The surface this nanobody covers on its target, a DsbA family protein from Acetobacteraceae, has three parts: a glycine-rich turn with exposed backbone, a helix bearing leucines, and a loop that mixes histidines and prolines with acidic residues. Every structure and every effect on binding described here is predicted by computation, not measured.

Target sequence: MLTGLKAGEQVSMVDPVLRLASAHYGLVGRQGAARVYMVIDPLCPFSTRAFSTLRAAIEEGRIQLALVPISINDHENGGASTLAALELLSASAAEMGDTWRRISNLGHAEPDHTPNDTAQAALTLNLAAAHAIQMRGTPTFVWKDRLGVSRKEAGVPDDINQFLASLPPHE

Starting nanobody: QVQLQESGGGLVQPGGSLRLSCAASGFTSSIVYMRWYRQAPGEEREFVAFIAVKTGFTNYADSVKGRFTISRDNGKNTLYLQMNSLKPEDTAVYFCVARARDRPDSWGQGTQVTVSS

Predicted structure:
């Protein structure tokens, strides 16, 4: 939404981990596991595939996903992504992952779900966060690696084991 | 078995108006979304307007906001697109598209809109 400051001042000094930590997200996986922020469009097939690919690591307690819904595919699906993102942002943080599994299986938000102002405000802030970290598509993964360096990676990880090895050991 | 029949296209001068209609029949599942897409020669299909059937939520492509209005007739399963302030850039074949619950999108055959001076 907000696309930066002034011409000539568009230098992103934003730590993407800190920026997404203040976004609106749901949680999937064990509290205390290494947290990985995942910016998603709920109807993006690459986002859905990445979620499935990470299921075992989440269940084993190696990572906790912080799901950050946005809507970037409305130009193709007409508004279905916005409705799906709003339904995710209306769910509790603990229920967002299951809500997303249902929406991705259906290919659309629940037909009688009416978006509310709180969810709309959250989507607006998440879109601004995605822009601020210079995201280029979904899914985008953002985390602190084992050296404390903030990382950002677009798309499904090519090597899941290498990705998992980059994460800090968690208590 | 599922049919979407568009009508209302034609030739109009810039600044003019047209109203497109789409009659839907043969659906066995509830229609969840209805949309208009358009395709100019040599271009990919492009989204125009969207309506969620149950809630009335609408969305529009930026290029048509303020000029086009999508609506439905609840009793007749008819979708409309009111197009005002038409520009040559609006010249395209316009398609009605319906998404029924748990089914892929159904597309109409299209109706030609030509905006020419």

Residues are numbered sequentially along each chain, not by an antibody scheme. Each mutant is made from, and compared with, the best binder so far, called the parent.

## Mutant 1: Y33Q/F50L/D102E

The binder's Y33, in CDR1, rests against target A80, L83 and H108 and hydrogen-bonds to the backbone of A109. F50, in CDR2, covers target G78, G79, A80 and L83, while D102, in CDR3, only grazes target L106 and H108.

Predicted binding is sharply reduced, and no reliable bound arrangement emerges. Removing two aromatic rings probably costs more than lengthening a peripheral acid, but the effects cannot be separated here.

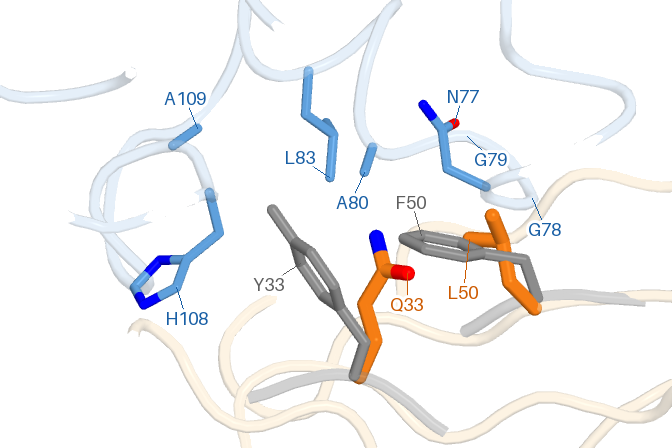
Y33Q and F50L overlaid on the parent's pose, with old side chains gray, new ones orange and target residues, including G78, L83 and H108, blue. The close-ups each come from a single predicted structure, whose polar contacts are dashed; only those that persist from model to model count as bonds in the text.

## Mutant 2: T55L/N59R

Both changes fall in CDR2. T55 brushes target P111, H113 and T114, and N59 hydrogen-bonds to the backbone of target G78.

The pair greatly reduces predicted binding and leaves the nanobody's placement uncertain. A long, charged arginine may fit poorly against the glycine turn, though the leucine could also contribute.

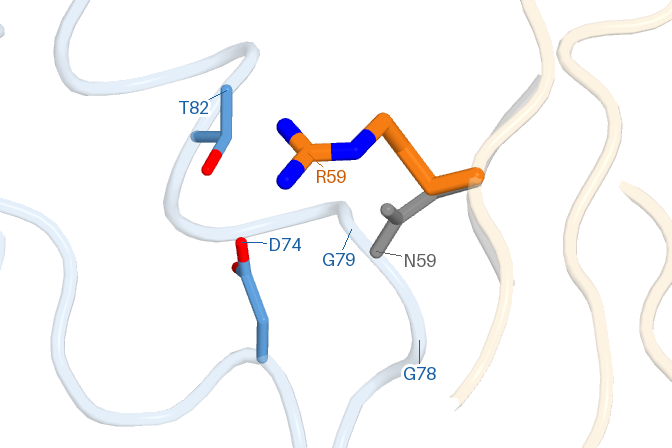
N59R overlaid on the parent's pose beside target D74, G78, G79 and T82.

## Mutant 3: R99Q

In CDR3, R99 hydrogen-bonds to the backbone of target L106 and leans on H108.

Predicted binding improves, and this mutant becomes the parent. Q99 itself hardly reaches target H108, but binder R35 and F47 gain contacts with target G78 and G79, respectively. Meanwhile, binder V32, Y33 and Y37 lose theirs with target H108, A80 and E76. The shorter, neutral side chain may let the nanobody settle toward the glycine turn.

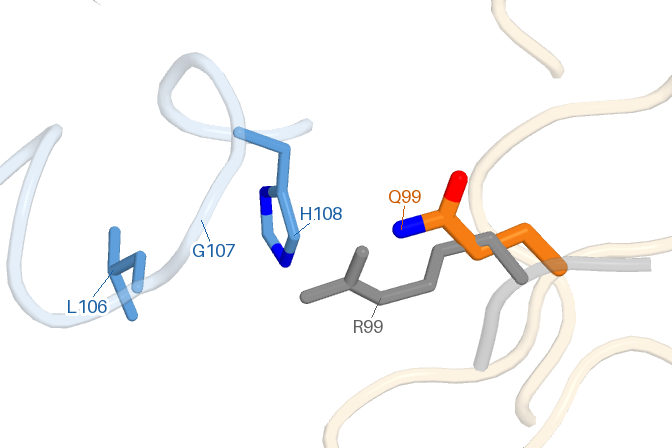
R99Q with target L106, G107 and H108.

## Mutant 4: Y33S/A52P

In the new parent, Y33 contacts target L83 and H108 and bonds to the A109 backbone. A52, in CDR2, lies at the fringe of target L83.

Predicted binding falls steeply, with no dependable model of the complex. Serine cannot span the space a tyrosine fills, and proline may distort the CDR2 backbone, so either could be responsible.

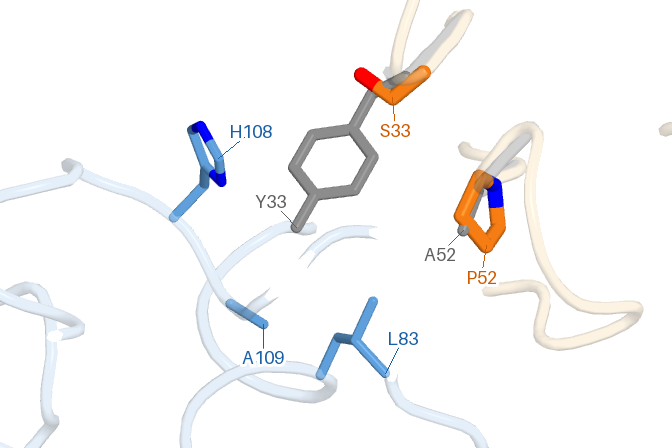
Y33S and A52P overlaid on the parent's pose near target L83, H108 and A109.

## Mutant 5: F57M

F57, in CDR2, sits against a largely nonpolar patch formed by target T82, L83, L86 and P115.

This single change strongly reduces predicted binding. M57 keeps only target P115, while binder F50 loses its contact with target G79 and binder N59 its hydrogen bond to target T82. Hydrophobicity alone seems insufficient: a flexible methionine probably cannot cover the helix as a broad, rigid ring does.

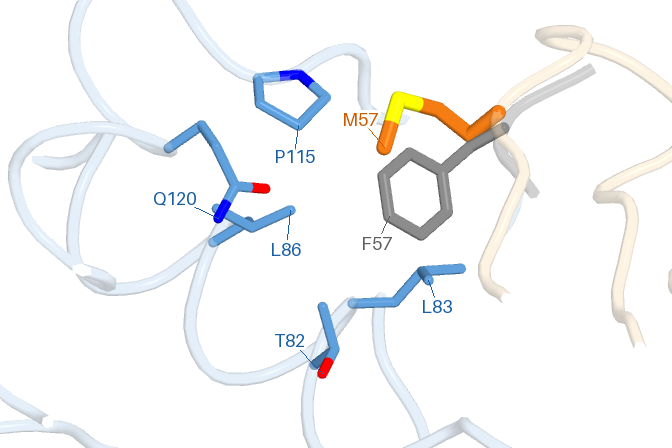
F57M with target T82, L83, L86 and P115.

## Mutant 6: V32Y/T55I/R101Y

These positions, one in each CDR, all face the target's acidic loop. V32 touches target P111, T55 lies against target D112 and T114, and R101 just reaches target P111.

Predicted binding is much reduced, and the nanobody cannot be placed with confidence. Two new tyrosines may crowd the area around that proline, but no single change can be blamed.

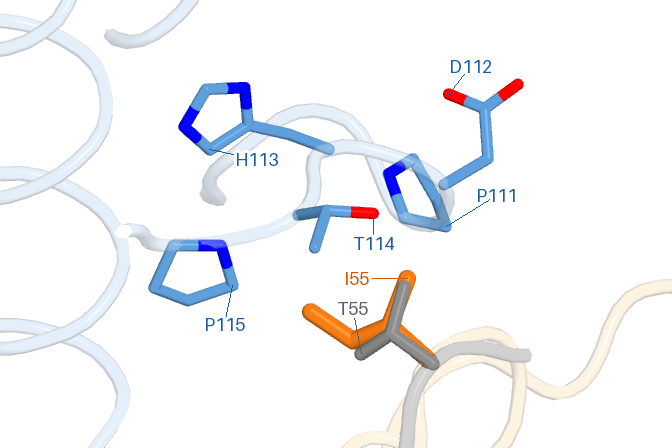
T55I beside the target loop from P111 to P115.

## Mutant 7: V32I/F57N

Binder V32 meets target P111, and binder F57 spans target T82, L83, L86 and P115.

The result is a large reduction in predicted binding. I32 still meets target P111, but N57 retains only target L83. Binder Y33, F50 and N59 also lose interactions with target L83, G79 and T82, respectively. Given F57M, the likelier cause is trading the ring for a small polar amide on a nonpolar patch.

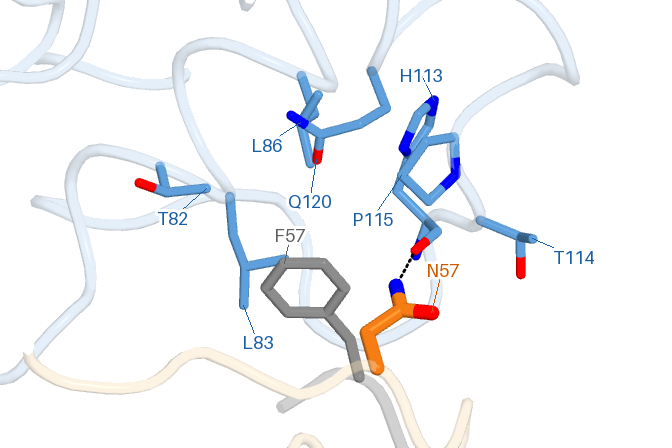
F57N with nearby target residues, including T82, L83, L86 and P115.

## Mutant 8: V32E/Y33L

Of these CDR1 neighbors, V32 rests on target P111, while Y33 reaches target L83, H108 and the backbone of A109.

Predicted binding drops far below the parent's, and no convincing complex forms. Leucine stays hydrophobic but lacks tyrosine's reach and flat face, and glutamate brings negative charge toward an already acidic loop. Both are plausible costs.

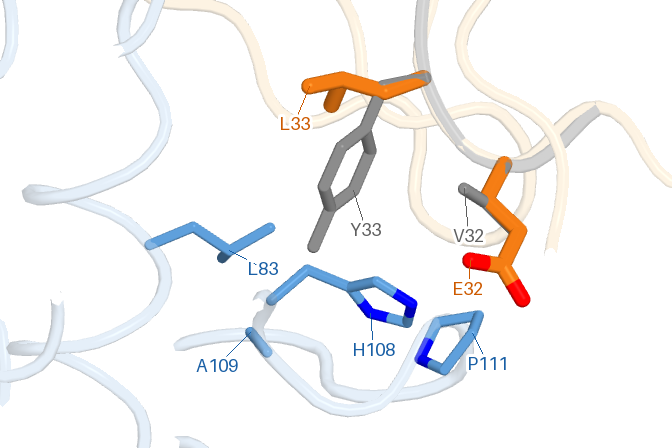
V32E and Y33L overlaid on the parent's pose near target L83, H108, A109 and P111.

## Mutant 9: R35M/N59H

R35, in CDR1, lies along target G78 and hydrogen-bonds to the backbone there and at N77. Binder N59 bonds to target D74, T82 and the G79 backbone.

Together the changes reduce predicted binding severely, leaving the binding mode unresolved. Methionine cannot donate arginine's hydrogen bonds, and histidine is bulkier than asparagine, so the hold on the turn may weaken at both positions.

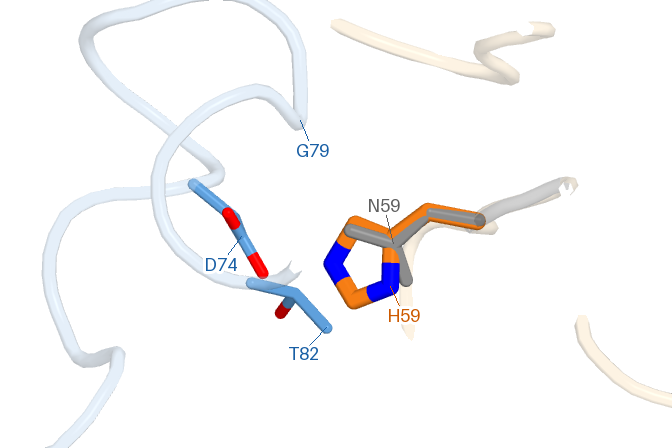
N59H overlaid on the parent's pose beside target D74, G79 and T82.

## Mutant 10: Y33N/N59P

Binder Y33 bridges the target's helix at L83 and its loop at H108 and A109. Binder N59 ties into target D74, G79 and T82.

Predicted binding is heavily reduced, with no trustworthy structure to inspect. Asparagine offers much less surface than tyrosine, and proline has no side-chain hydrogen bonds and may disrupt its strand. Their shares of the loss are unknown.

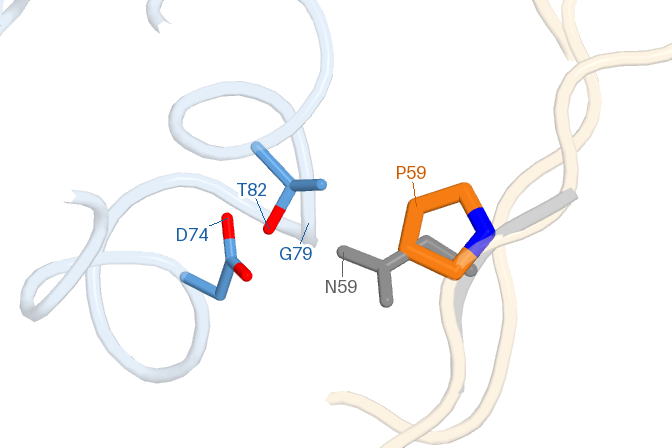
N59P overlaid on the parent's pose with target D74, G79 and T82.

## Mutant 11: K54R/T55I

In CDR2, K54 forms a salt bridge with target D112, and T55 sits against target D112 and T114.

The pair improves predicted binding and joins R99Q in the parent. R54 keeps the salt bridge and adds contact with target P111, while I55 meets target D112 and H113. Binder V32, Y33 and Y37 recover the contacts lost in mutant 3, and R35 and F47 give up those gained there.

Arginine and isoleucine probably offer the loop more surface while preserving the charge pairing, though neither is tested alone. T55I is evidently tolerable here, which casts suspicion on the tyrosines of mutant 6.

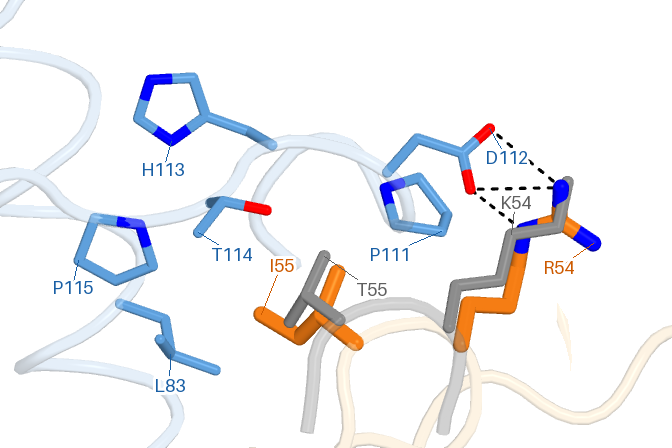
K54R and T55I with target L83 and the loop from P111 to P115.

## Mutant 12: V32I/Y33D

Binder V32 now touches target H108 and P111. Binder Y33 contacts target A80, L83 and H108 and bonds to the A109 backbone.

Predicted binding is greatly reduced, and the model finds no firm placement. Since isoleucine preserves the contact with target P111 in mutant 7, the stronger suspect is aspartate, which puts a short, charged group where a ring meets nonpolar surface.

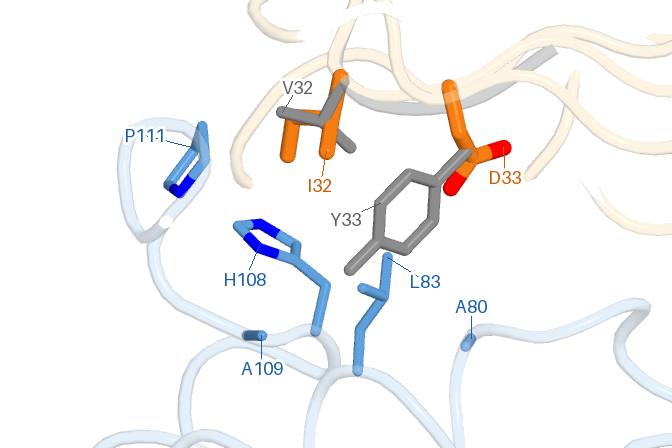
V32I and Y33D overlaid on the parent's pose near target A80, L83, H108 and P111.

## Mutant 13: Y33S

This change removes the tyrosine ring from its place among target A80, L83, H108 and A109, and alters nothing else.

Predicted binding is again sharply reduced, without a credible bound structure. This isolates position 33: a hydroxyl on a short side chain is no substitute for tyrosine. Losing the ring could therefore account for much of the decline in the other mutants that replace it.

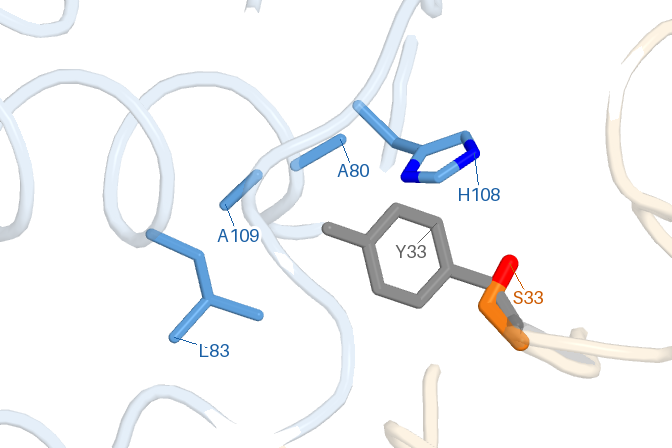
Y33S overlaid on the parent's pose with target A80, L83, H108 and A109.

## Mutant 14: F50Y/F57R

Both CDR2 phenylalanines touch target L83, and F50 also covers target G78, G79 and A80.

A large reduction in predicted binding follows, and the complex becomes uncertain. Arginine places a charge against the leucine patch, a likely cost given the other replacements of F57. The added hydroxyl at position 50 may also lack room beside the turn.

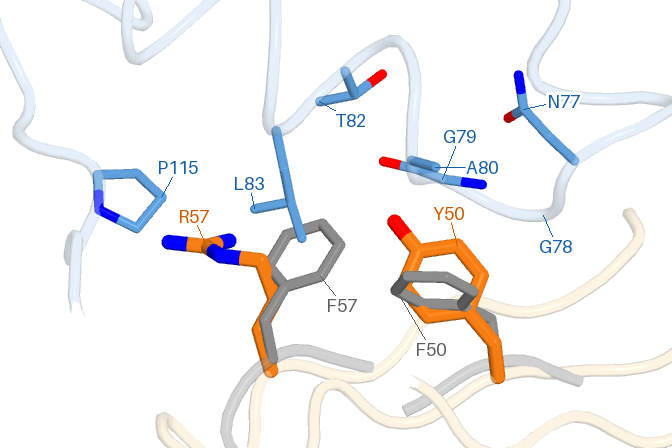
F50Y and F57R overlaid on the parent's pose near target G78, G79, A80 and L83.

## Mutant 15: F50L/A100T/D102G

Binder F50 lies across target G78, G79, A80 and L83. In CDR3, A100 makes no lasting contact with the target, and D102 only skims target L106.

Predicted binding is improved, and all three changes carry forward. L50 contacts just target G79, T100 still has no steady partner, and G102 grazes target H108. Binder R35 and framework Y37 gain hydrogen bonds to the backbone of target G78, with Y37 releasing target E76. Binder Y33 loses target A80 and its bond to A109.

A smaller residue at position 50 may let the turn approach, or glycine may relax CDR3, but the credit cannot be assigned. F50L also appears in mutant 1, suggesting that Y33Q is the main problem there.

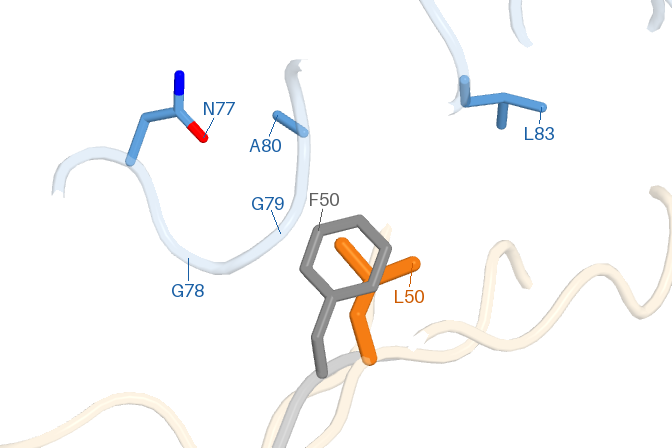
F50L with target N77, G78, G79, A80 and L83.

## Mutant 16: N59Y

In this parent, N59 hydrogen-bonds to target D74 and the backbone of G79.

Tyrosine strongly reduces predicted binding. Local contacts do not explain this, since Y59 bonds to target D74 and T82 and presses against both, as well as G79. Farther away, binder I55 gains target T114, but binder V32 and Y33 lose target H108, and binder R54 loses target P111. The larger side chain may tilt the nanobody away from that stretch of the loop.

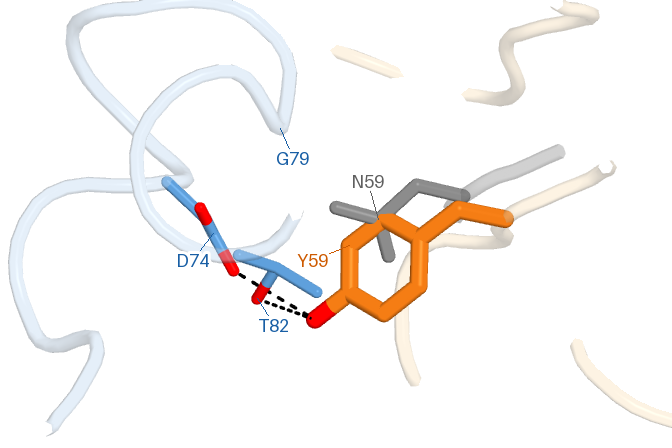
N59Y with target D74, G79 and T82.

## What this target wants

The best design is mutant 15, which carries F50L/K54R/T55I/R99Q/A100T/D102G. Its predicted binding is greatly improved over the start, and its interface is modelled with confidence.

Final nanobody: QVQLQESGGGLVQPGGSLRLSCAASGFTSSIVYMRWYRQAPGEEREFVALIAVRIGFTNYADSVKGRFTISRDNGKNTLYLQMNSLKPEDTAVYFCVAQTRGRPDSWGQGTQVTVSS

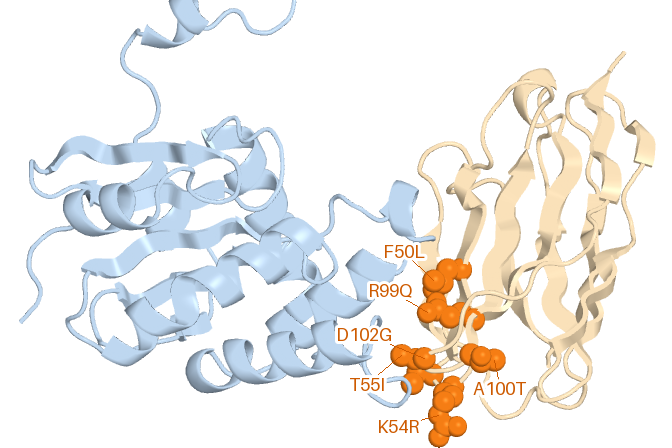
The final complex, with the target pale blue, the binder pale orange and side chains that differ from the start as orange spheres.

The predictions most clearly favor two aromatic residues on the binder: Y33 between target L83 and H108, and F57 on target T82, L83 and L86. Every mutant replacing either fares much worse. The tyrosine's ring probably matters more than its bond to target A109, which the best design lacks.

At the target's glycine turn, the favored binder offers hydrogen-bond donors in R35, Y37 and a compact N59, with nonpolar support from F47 and L50. Along the acidic loop, it pairs R54 with target D112 and R101 with target E110, and adds aliphatic surface through its own V32 and I55. At binder position 99, glutamine is preferred to arginine.

The predictions argue against removing the binder's rings at 33 and 57, adding bulk at 59 and, less certainly, placing a large or acidic residue at 32. Extra contact at one position appears to be a poor trade when it loosens the fit across the rest of the site.